A Workshop on Binding a Basic, Greasy Patch of Ribosomal Protein bS16

How does a small protein hold a surface that is both strongly positive and partly oily? The target is bS16, a small ribosomal subunit protein, here from Fusobacteriota. Its site crowds arginines and lysines around exposed hydrophobic and aromatic side chains. A binder needs acids for the first group and well-fitted nonpolar side chains for the second, without letting either spoil the other.

Target sequence: MIKLRLTRFGRKKVPFYRIAAMEVLTKRDGKPVAYVGTYNPLLAENNVVLNEEEILRFLSNGAQPTRTVKSLLEKAGVWAKFEDSKKK

Starting binder sequence: GEEYYEYEFDLDDINESEVREIYRQLEAYAERYPGYAGRIYEVMEKVRRALERGDPDEFVFAWMAARTLMRVVEYEAEEAQ

Predicted complex (target, then binder):
């Protein structure tokens, strides 16, 4: 099972978060299957970048976002697109 | 460059106690780094608002903003030395 979760990027440089698709059995520092977005909480605009096609593909295959990632998808309208895709 | 991520953390577990703690840390940062006080106060307001509303999603987003700002301040202050 794949989860979509935020991972913190680096201690050395400007920190921000990445949205990673990870196998649920992968250790916390294990390699994700893919990175599908970024989130920078300090930016007023363009603070989230989402690969919508990949995210929708993971979701359609049963990937489960964490609560926080789902909130980002809802705010960006991607969750609504996912719900619409289930209608056909 | 090699991609890496800092300690992966389950952000869904951020609760009110952790948000109150990071608020106190922001207060200390504003005193320690007065050149950044304005930016720090803006994030402190976001944290205060989240605490007032009690919304778990706002807890997480406020915490992320606070933690990220503190790392930016540390990095920039050290580079200026």
């Amino acid at each position: 099972m794949i989860k979509l979760r935020l991972t913190r990027f680096g201690r050395k440089k400007v920190p921000f978060y990445r949205i990673a698709a990870m196998e649920v059995l992968t250790k916390r520092d294990g390699k994700p299957v893919a990175y599908v977005g970024t989130y920078n909480p300090l930016l007023a605009e363009n603070n989230v970048v989402l690969n919508e096609e990949e995210i929708l593909r993971f979701l359609s295959n049963g990937a489960q976002p964490t609560r926080t990632v789902k909130s980002l998808l809802e705010k960006a309208g991607v969750w609504a697109k996912f719900e619409d895709s289930k209608k056909k | 460059g090699e991609e890496y991520y800092e300690y992966e953390f389950d952000l869904d577990d951020i609760n009110e106690s952790e948000v109150r703690e990071i608020y106190r840390q922001l207060e200390a940062y504003a005193e320690r780094y007065p050149g950044y006080a304005g930016r720090i106060y803006e994030v402190m307001e976001k944290v205060r608002r989240a605490l007032e509303r009690g919304d778990p999603d706002e807890f997480v987003f406020a915490w992320m903003a606070a933690r990220t700002l503190m790392r930016v301040v540390e990095y920039e202050a050290e580079e200026a030395q």

Nobody has made or tested any binder described here: the structures are computed, and every effect on binding is a prediction.

On the target, Arg5, Arg8, Arg11, Arg18, Lys12, Lys13 and Arg67 supply positive charge, while Leu6, Tyr17, Tyr39, Pro15, Pro41, Leu42 and Leu72 offer nonpolar surface. The starting binder meets them with an acidic N-terminal loop and its third helix. Each step edits the incumbent, the best design so far.

1. How would serine in place of both Val60 and Thr68 change the binder's engagement with the target? In the starting design, Val60 packs on the target's Thr68, and the binder's Thr68 packs on Pro15, Pro41 and Leu42.
Result: It is predicted to strengthen engagement, and both edits are carried forward. Ser60 now only grazes the target's Thr68. Ser68 keeps Leu42 and its side chain hydrogen-bonds to the backbone of Pro15, which may repay some lost packing. The two edits are not separated.

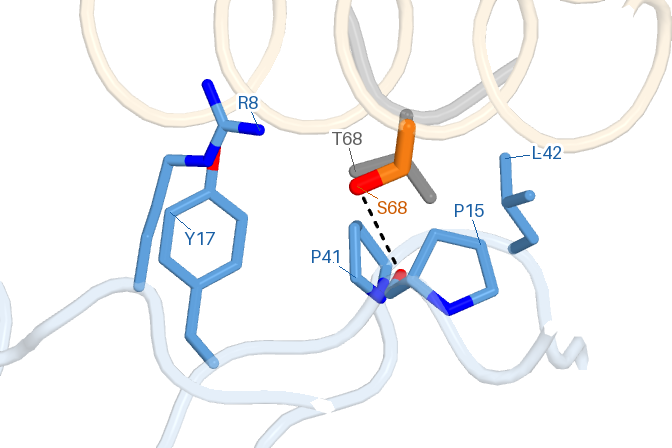
Serine in place of the binder's Thr68, near target Arg8, Pro15, Tyr17, Pro41 and Leu42; the old side chain is gray, the new one orange and the target's residues blue. Each close-up shows one of several predicted models, with close polar atoms joined by dashes; the text goes by what most predictions agree on, which may be fewer bonds.

2. How does the variant with aspartate in place of Glu3 and tyrosine in place of Met64 fare against the target, compared with the incumbent? Glu3 packs on Phe9 and forms a salt bridge with Arg11; Met64 packs on Leu6, Tyr17 and Tyr39.
Result: It is predicted to fare far worse, and the incumbent stays. The model finds no reliable placement for this binder, so new contacts cannot be read. Tyrosine's bulkier, more rigid side chain may suit methionine's place poorly.

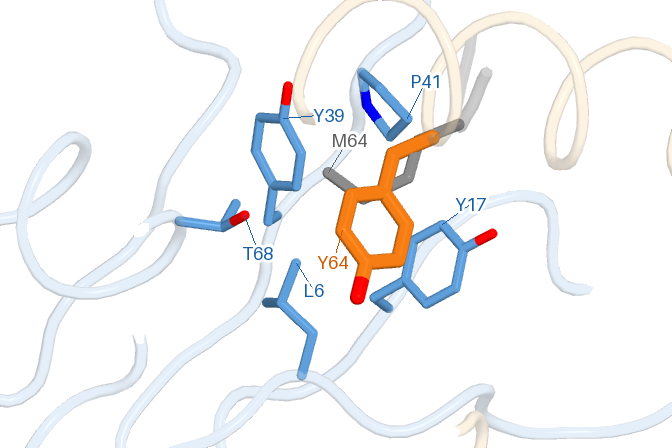
Tyrosine in place of Met64, with target Leu6, Tyr17, Tyr39, Pro41 and Thr68.

3. Does putting phenylalanine in place of Glu6 and histidine in place of Asp12 impair binding? Glu6 has a salt bridge with Arg8. Asp12 packs on Thr66 and Arg67, and its side chain hydrogen-bonds to Thr68 and to the backbone of Arg67 and Thr68; its own backbone also bonds to Arg67.
Result: Yes, binding is predicted to be badly impaired, and the incumbent stays. Phe6 makes only slight contact with Arg8 and Phe9, His12 holds nothing steadily, and Leu11 loses Tyr17, though Glu8 now packs on Arg8. Losing two acids beside arginines probably hurts.

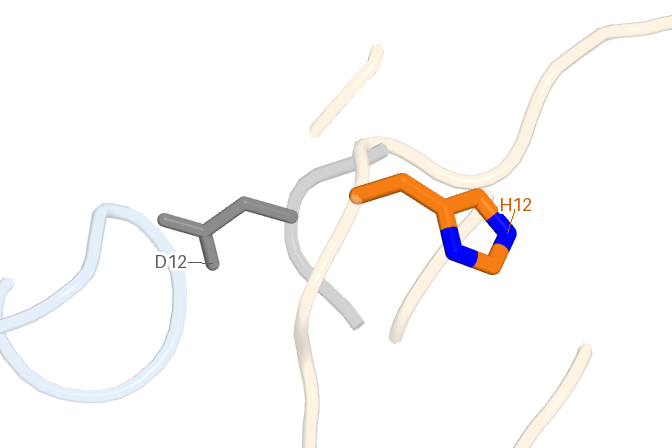
Histidine in place of Asp12, with the old binder laid onto the new pose; no target residue is close enough to be drawn.

4. True or false: with leucine in place of Glu8, methionine in place of Asp10, glycine in place of Asp12 and glutamine in place of Trp63, the binder no longer binds the target as well as the incumbent. Asp12 has the contacts just described. Asp10 lightly touches Arg5, Trp63 lightly touches Tyr17, and Glu8 has no steady partner.
Result: True; it is predicted to bind far less well, and the incumbent stays. Again no placement can be trusted. Removing three negative charges from a binder facing a basic surface is a plausible cause.

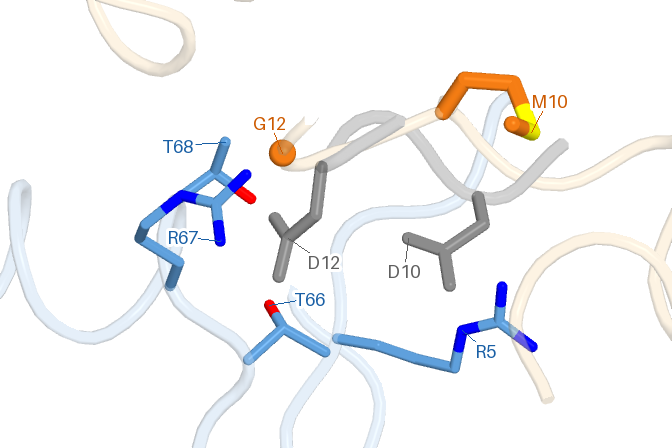
Glycine in place of Asp12 and methionine in place of Asp10, the variant laid onto the earlier design's pose, with target Arg5, Thr66, Arg67 and Thr68.

5. How would isoleucine in place of Glu6 and lysine in place of Arg71 change engagement? Glu6 pairs with Arg8, while Arg71 packs on that same Arg8 despite their like charges.
Result: It is predicted to leave engagement about unchanged, so the incumbent stays. Ile6 shares a backbone-to-backbone hydrogen bond with Arg8, and Tyr4 gains one with Gly10. Tyr7 packs on Met22, and Lys71 scarcely meets Arg8. The backbone bonds may offset the lost salt bridge.

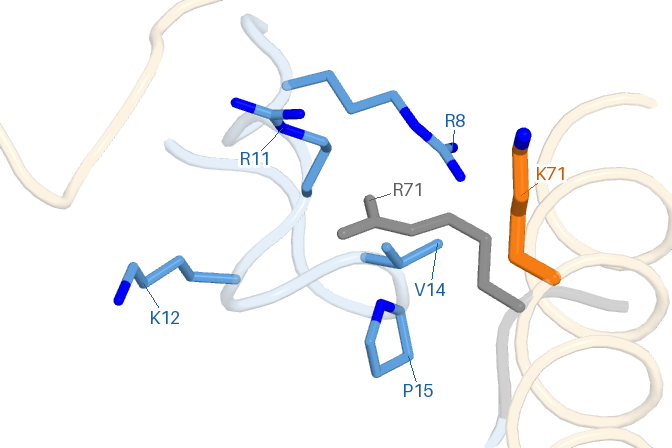
Lysine in place of Arg71, with target Arg8, Arg11, Lys12, Val14 and Pro15.

6. How does the variant with isoleucine in place of Gly1, glycine in place of Phe61, and leucine in place of both Met64 and Ser68 fare beside the incumbent? Phe61 packs on Tyr39, Thr68, Ser71 and Leu72. Met64 covers Leu6, Tyr17 and Tyr39; Ser68 holds the Pro15 backbone and Leu42. Gly1 has no steady contact.
Result: It is predicted to fare far worse, and the incumbent stays. There is no dependable placement to inspect. Glycine has no side chain to replace phenylalanine's packing, which may contribute.

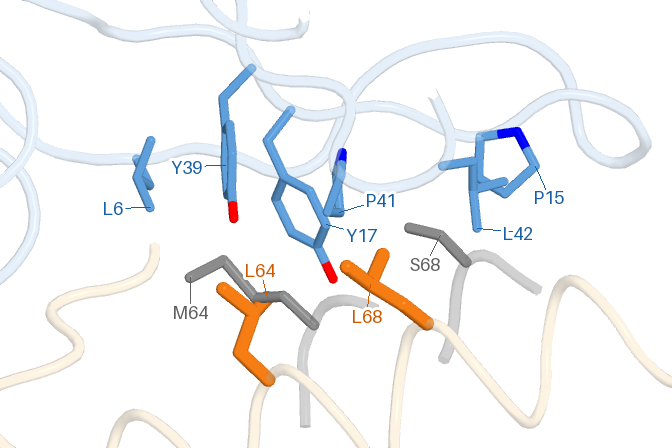
Leucine in place of Met64 and Ser68, with target Leu6, Pro15, Tyr17, Tyr39, Pro41 and Leu42.

7. Do phenylalanine in place of Tyr7, leucine in place of Met64, threonine in place of Ser68 and glutamate in place of Tyr75 impair binding? Tyr7 packs on Arg28 and Asp29, and Tyr75 on Lys13; Met64 and Ser68 are placed as before.
Result: Yes, binding is predicted to be impaired, and the incumbent stays. Phe7 shifts to Leu6. Leu64 gives up Leu6 but reaches Pro41, and Thr68 trades the Pro15 backbone for a hydrogen bond to Tyr17. Glu75 finds no steady partner. With losses and gains mixed, the contacts do not single out a cause.

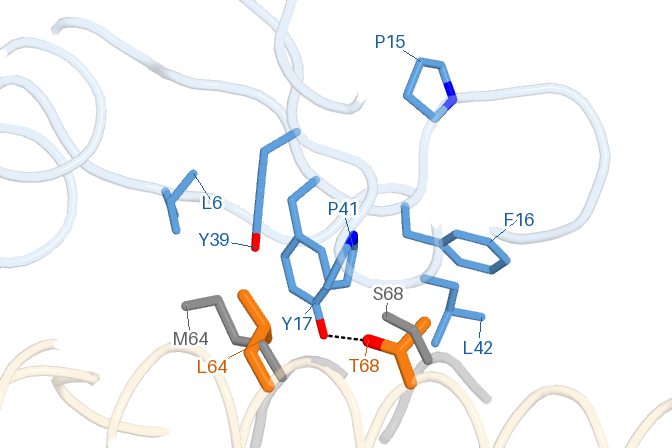
Threonine in place of the binder's Ser68 and leucine in place of Met64, with target Leu6, Pro15, Phe16, Tyr17, Tyr39, Pro41 and Leu42.

8. True or false: with leucine in place of Met64 and phenylalanine in place of Tyr75, the binder no longer binds as well as the incumbent. Met64 packs on Leu6, Tyr17 and Tyr39; Tyr75 packs on Lys13.
Result: True; it is predicted to bind far less well, and the incumbent stays. Phe75 packs on Lys12 and Lys13, and Glu78 gains a salt bridge with Lys12. However, Leu64 loses Leu6, Leu11 loses both Leu6 and Tyr17, and Asp12 loses its bond to the Thr68 side chain. Weaker nonpolar packing around Leu6 may matter.

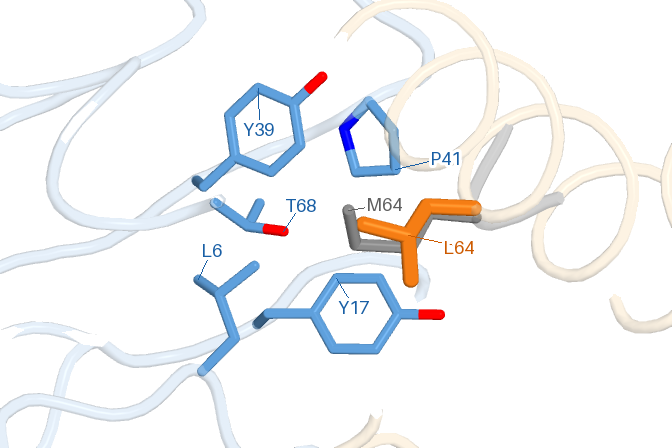
Leucine in place of Met64, with target Leu6, Tyr17, Tyr39, Pro41 and Thr68.

9. How would histidine in place of Tyr5, serine in place of Glu8, glycine in place of Met64 and aspartate in place of Glu79 change engagement? Tyr5 packs on Asp29, and Met64 on its usual three residues; Glu8 and Glu79 have no steady contact.
Result: It is predicted to weaken engagement greatly, and the incumbent stays. Ser8 packs on Arg28 and bonds to its backbone, but His5 holds nothing, Asp79 only brushes Lys13, and Gly64 only brushes Tyr17 and Pro41. Losing methionine's nonpolar side chain is a likely contributor.

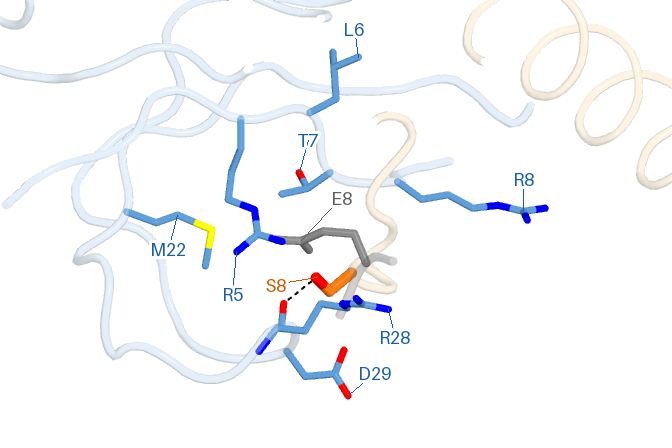
Serine in place of Glu8, with target Arg5, Leu6, Thr7, Arg8, Met22, Arg28 and Asp29.

10. How does the variant with histidine in place of Asp10 and alanine in place of Val72 compare with the incumbent? Asp10 lightly touches Arg5, and Val72 packs on Pro15.
Result: It is predicted to fare about equally, so the incumbent stays. His10 has no steady contact, and Ala72 only skims Pro15 and Leu42. Tyr4 and Glu6 gain backbone-to-backbone bonds with Gly10 and Arg8, which may balance the smaller side chain's lost packing.

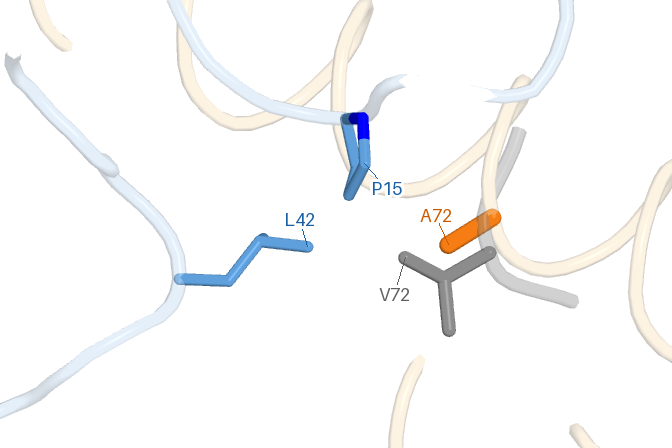
Alanine in place of Val72, with target Pro15 and Leu42.

11. Do tyrosine in place of Glu3, proline in place of Leu11, methionine in place of Glu18 and alanine in place of Gly35 impair binding? Glu3 packs on Phe9 and pairs with Arg11; Leu11 packs on Leu6 and Tyr17. Glu18 and Gly35 have no steady contact.
Result: No, they are predicted to improve binding, and all four edits are carried forward. Yet Pro11 keeps only Leu6, and the other three new residues hold nothing steadily. The contacts do not explain the gain.

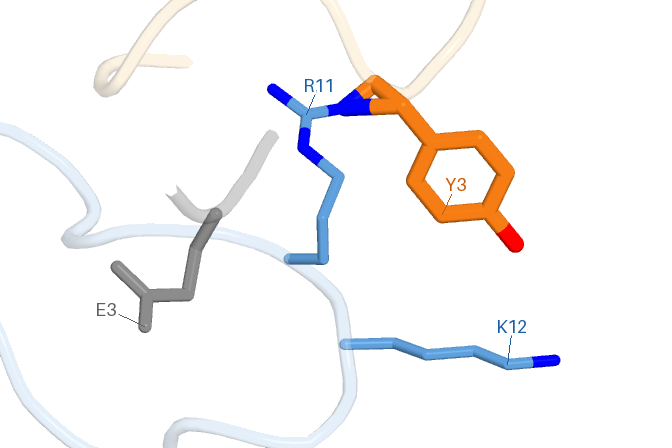
Tyrosine in place of Glu3, with the old binder laid onto the new pose and target Arg11 and Lys12.

12. True or false: with phenylalanine in place of Tyr7, leucine in place of Pro11, isoleucine in place of Phe61 and threonine in place of Ser68, the binder no longer binds as well as the incumbent. Tyr7 packs on Thr7 and Arg28 and bonds to the Arg28 backbone. Pro11 packs on Leu6, Phe61 on Tyr39, Thr68, Ser71 and Leu72, and Ser68 on Pro15 and Leu42, with a bond to the Pro15 backbone.
Result: True; it is predicted to bind far less well, and the incumbent stays. Leu11 regains Tyr17, but Phe7 and Thr68 lose their backbone bonds, and Ile61 makes only slight contacts. The loss of an aromatic ring at 61 may be costly.

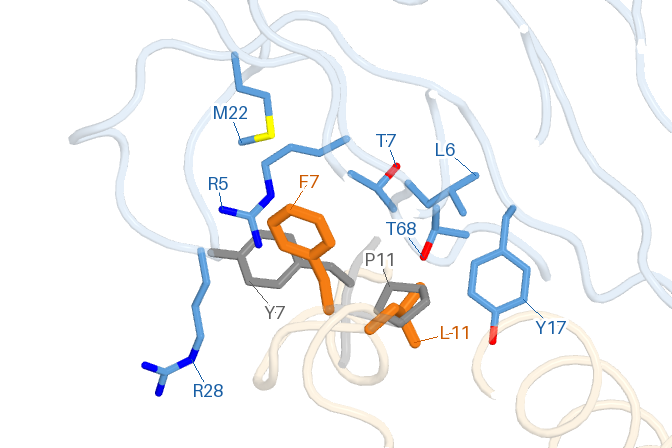
Phenylalanine in place of Tyr7 and leucine in place of Pro11, with target Arg5, Leu6, Thr7, Tyr17, Met22, Arg28 and Thr68.

13. How would lysine in place of Glu2 and leucine in place of Asp10 change engagement? Glu2 lightly touches Arg11; Asp10 lightly touches Arg5 and Thr66.
Result: It is predicted to weaken engagement, and the incumbent stays. Leu10 packs on Leu6 and Thr68 and shares a backbone-to-backbone bond with Leu6, but Pro11 loses Leu6 and Tyr7 leaves Arg28. Lys2 has no steady contact; its positive charge probably suits this basic site poorly.

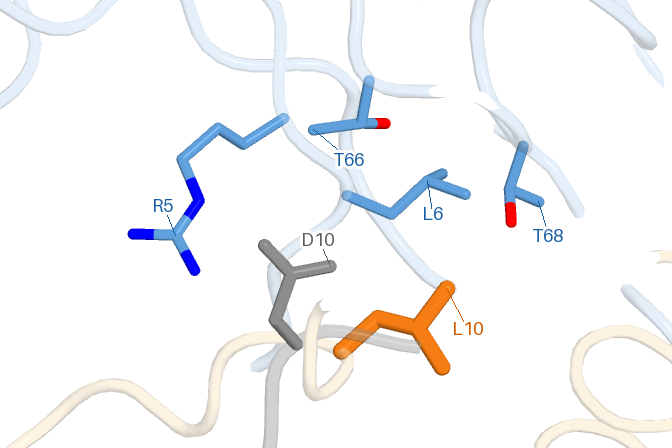
Leucine in place of Asp10, with target Arg5, Leu6, Thr66 and Thr68.

14. How does the variant with leucine in place of Pro11 and threonine in place of Asp12 fare beside the incumbent? Pro11 packs on Leu6, while Asp12 has its full set of hydrogen bonds to Arg67 and Thr68.
Result: It is predicted to fare far worse, and the incumbent stays. Leu11 adds Tyr17 and Glu2 gains a salt bridge with Lys12. Thr12 still packs on Thr66 and Arg67, but every hydrogen bond at that position is gone. Losing the aspartate's negative charge may add to the cost.

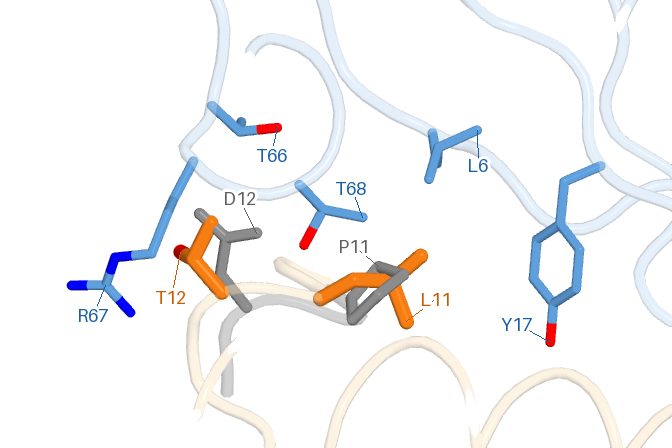
Threonine in place of Asp12 and leucine in place of Pro11, with target Leu6, Tyr17, Thr66, Arg67 and Thr68.

15. Do arginine in place of Tyr5, leucine in place of Glu8, histidine in place of Asp12 and methionine in place of Phe61 impair binding? Tyr5 lightly touches Arg11 and Asp29, and Glu8 lightly touches Arg8. Asp12 bonds to Arg67 and Thr68, and Phe61 packs on Tyr39, Thr68, Ser71 and Leu72.
Result: Yes, binding is predicted to be severely impaired, and the incumbent stays. No placement is trustworthy enough to show new contacts. Adding an arginine while removing two acids likely works against attraction to a positive surface.

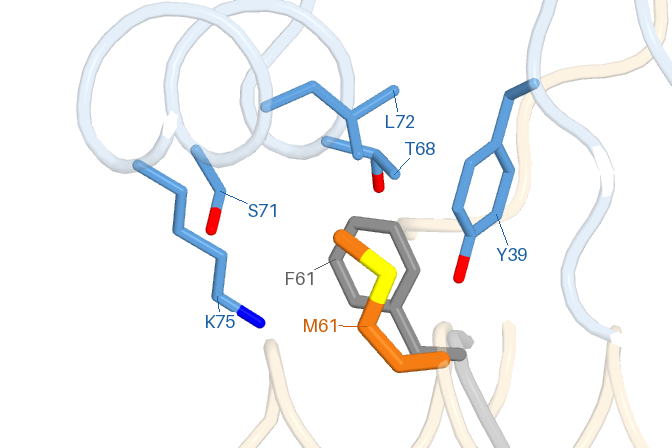
Methionine in place of Phe61, with target Tyr39, Thr68, Ser71, Leu72 and Lys75.

16. True or false: with proline in place of Glu6 and methionine in place of Arg71, the binder no longer binds as well as the incumbent. Glu6 lightly touches Arg8 and Gly10; Arg71 sits close to Arg8, like charge against like.
Result: False; it is predicted to bind better, and both edits are carried forward. Pro6 packs on Asp29 and its backbone bonds to Arg28. Met71 packs on Arg8 and Pro15, and Glu2 gains a salt bridge with Arg11, though Ser68 loses the Pro15 backbone. Removing the like-charge clash at 71 may help.

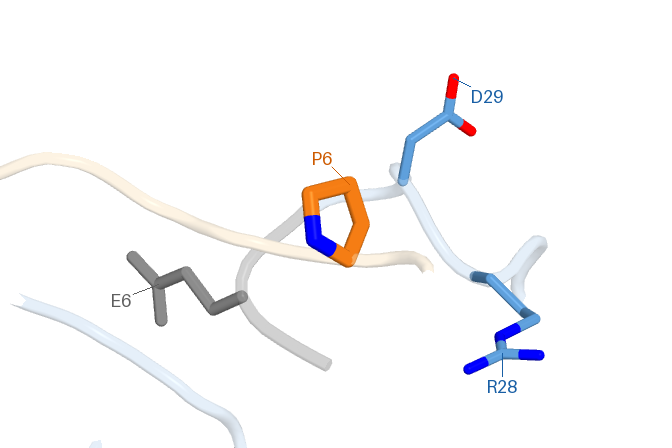
Proline in place of Glu6, with the old binder laid onto the new pose and target Arg28 and Asp29.

The last incumbent is the best design overall, predicted to be far better than the start. It carries Tyr3, Pro6, Pro11, Met18, Ala35, Ser60, Ser68 and Met71.

Final binder sequence: GEYYYPYEFDPDDINESMVREIYRQLEAYAERYPAYAGRIYEVMEKVRRALERGDPDEFSFAWMAARSLMMVVEYEAEEAQ

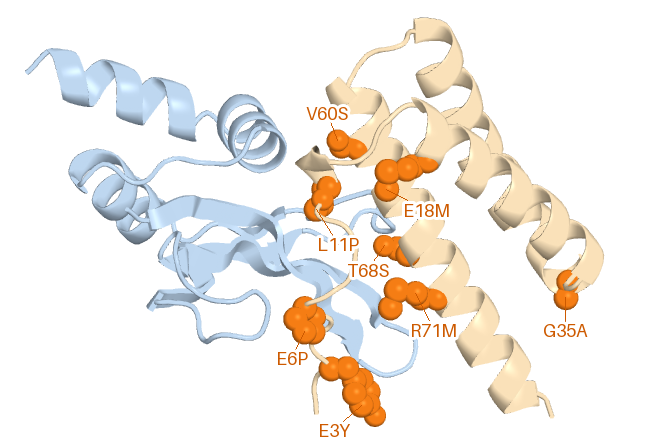
The whole final complex, with the target pale blue, the binder pale orange, and side chains that differ from the start shown as orange spheres.

What does this target want from a binder? The predictions favor acids facing its arginines and lysines. Asp12 is the clearest case: histidine, glycine and threonine there all accompany large losses, though always alongside other edits. In the final model, Glu2, Glu8, Asp10, Asp57 and Glu79 also form salt bridges. Position 10 is less strict, since histidine arrives in a variant that fares about equally.

For the nonpolar surface, the predictions favor phenylalanine at 61 and methionine at 64. Every variant that changes either one fares worse, but never with that edit alone. Serine at 68 looks preferable to threonine or leucine, with the same caution. At 71, methionine appears in an improved design, while lysine, still positive, appears in one that merely holds level.

The loop tolerates proline at 6 and 11, and both arrive with predicted gains whose exact source is unresolved. What the predictions advise against is adding positive charge near the basic patch, stripping away several acids together, or trading the fitted side chains at 61 and 64 for others merely because they are also nonpolar.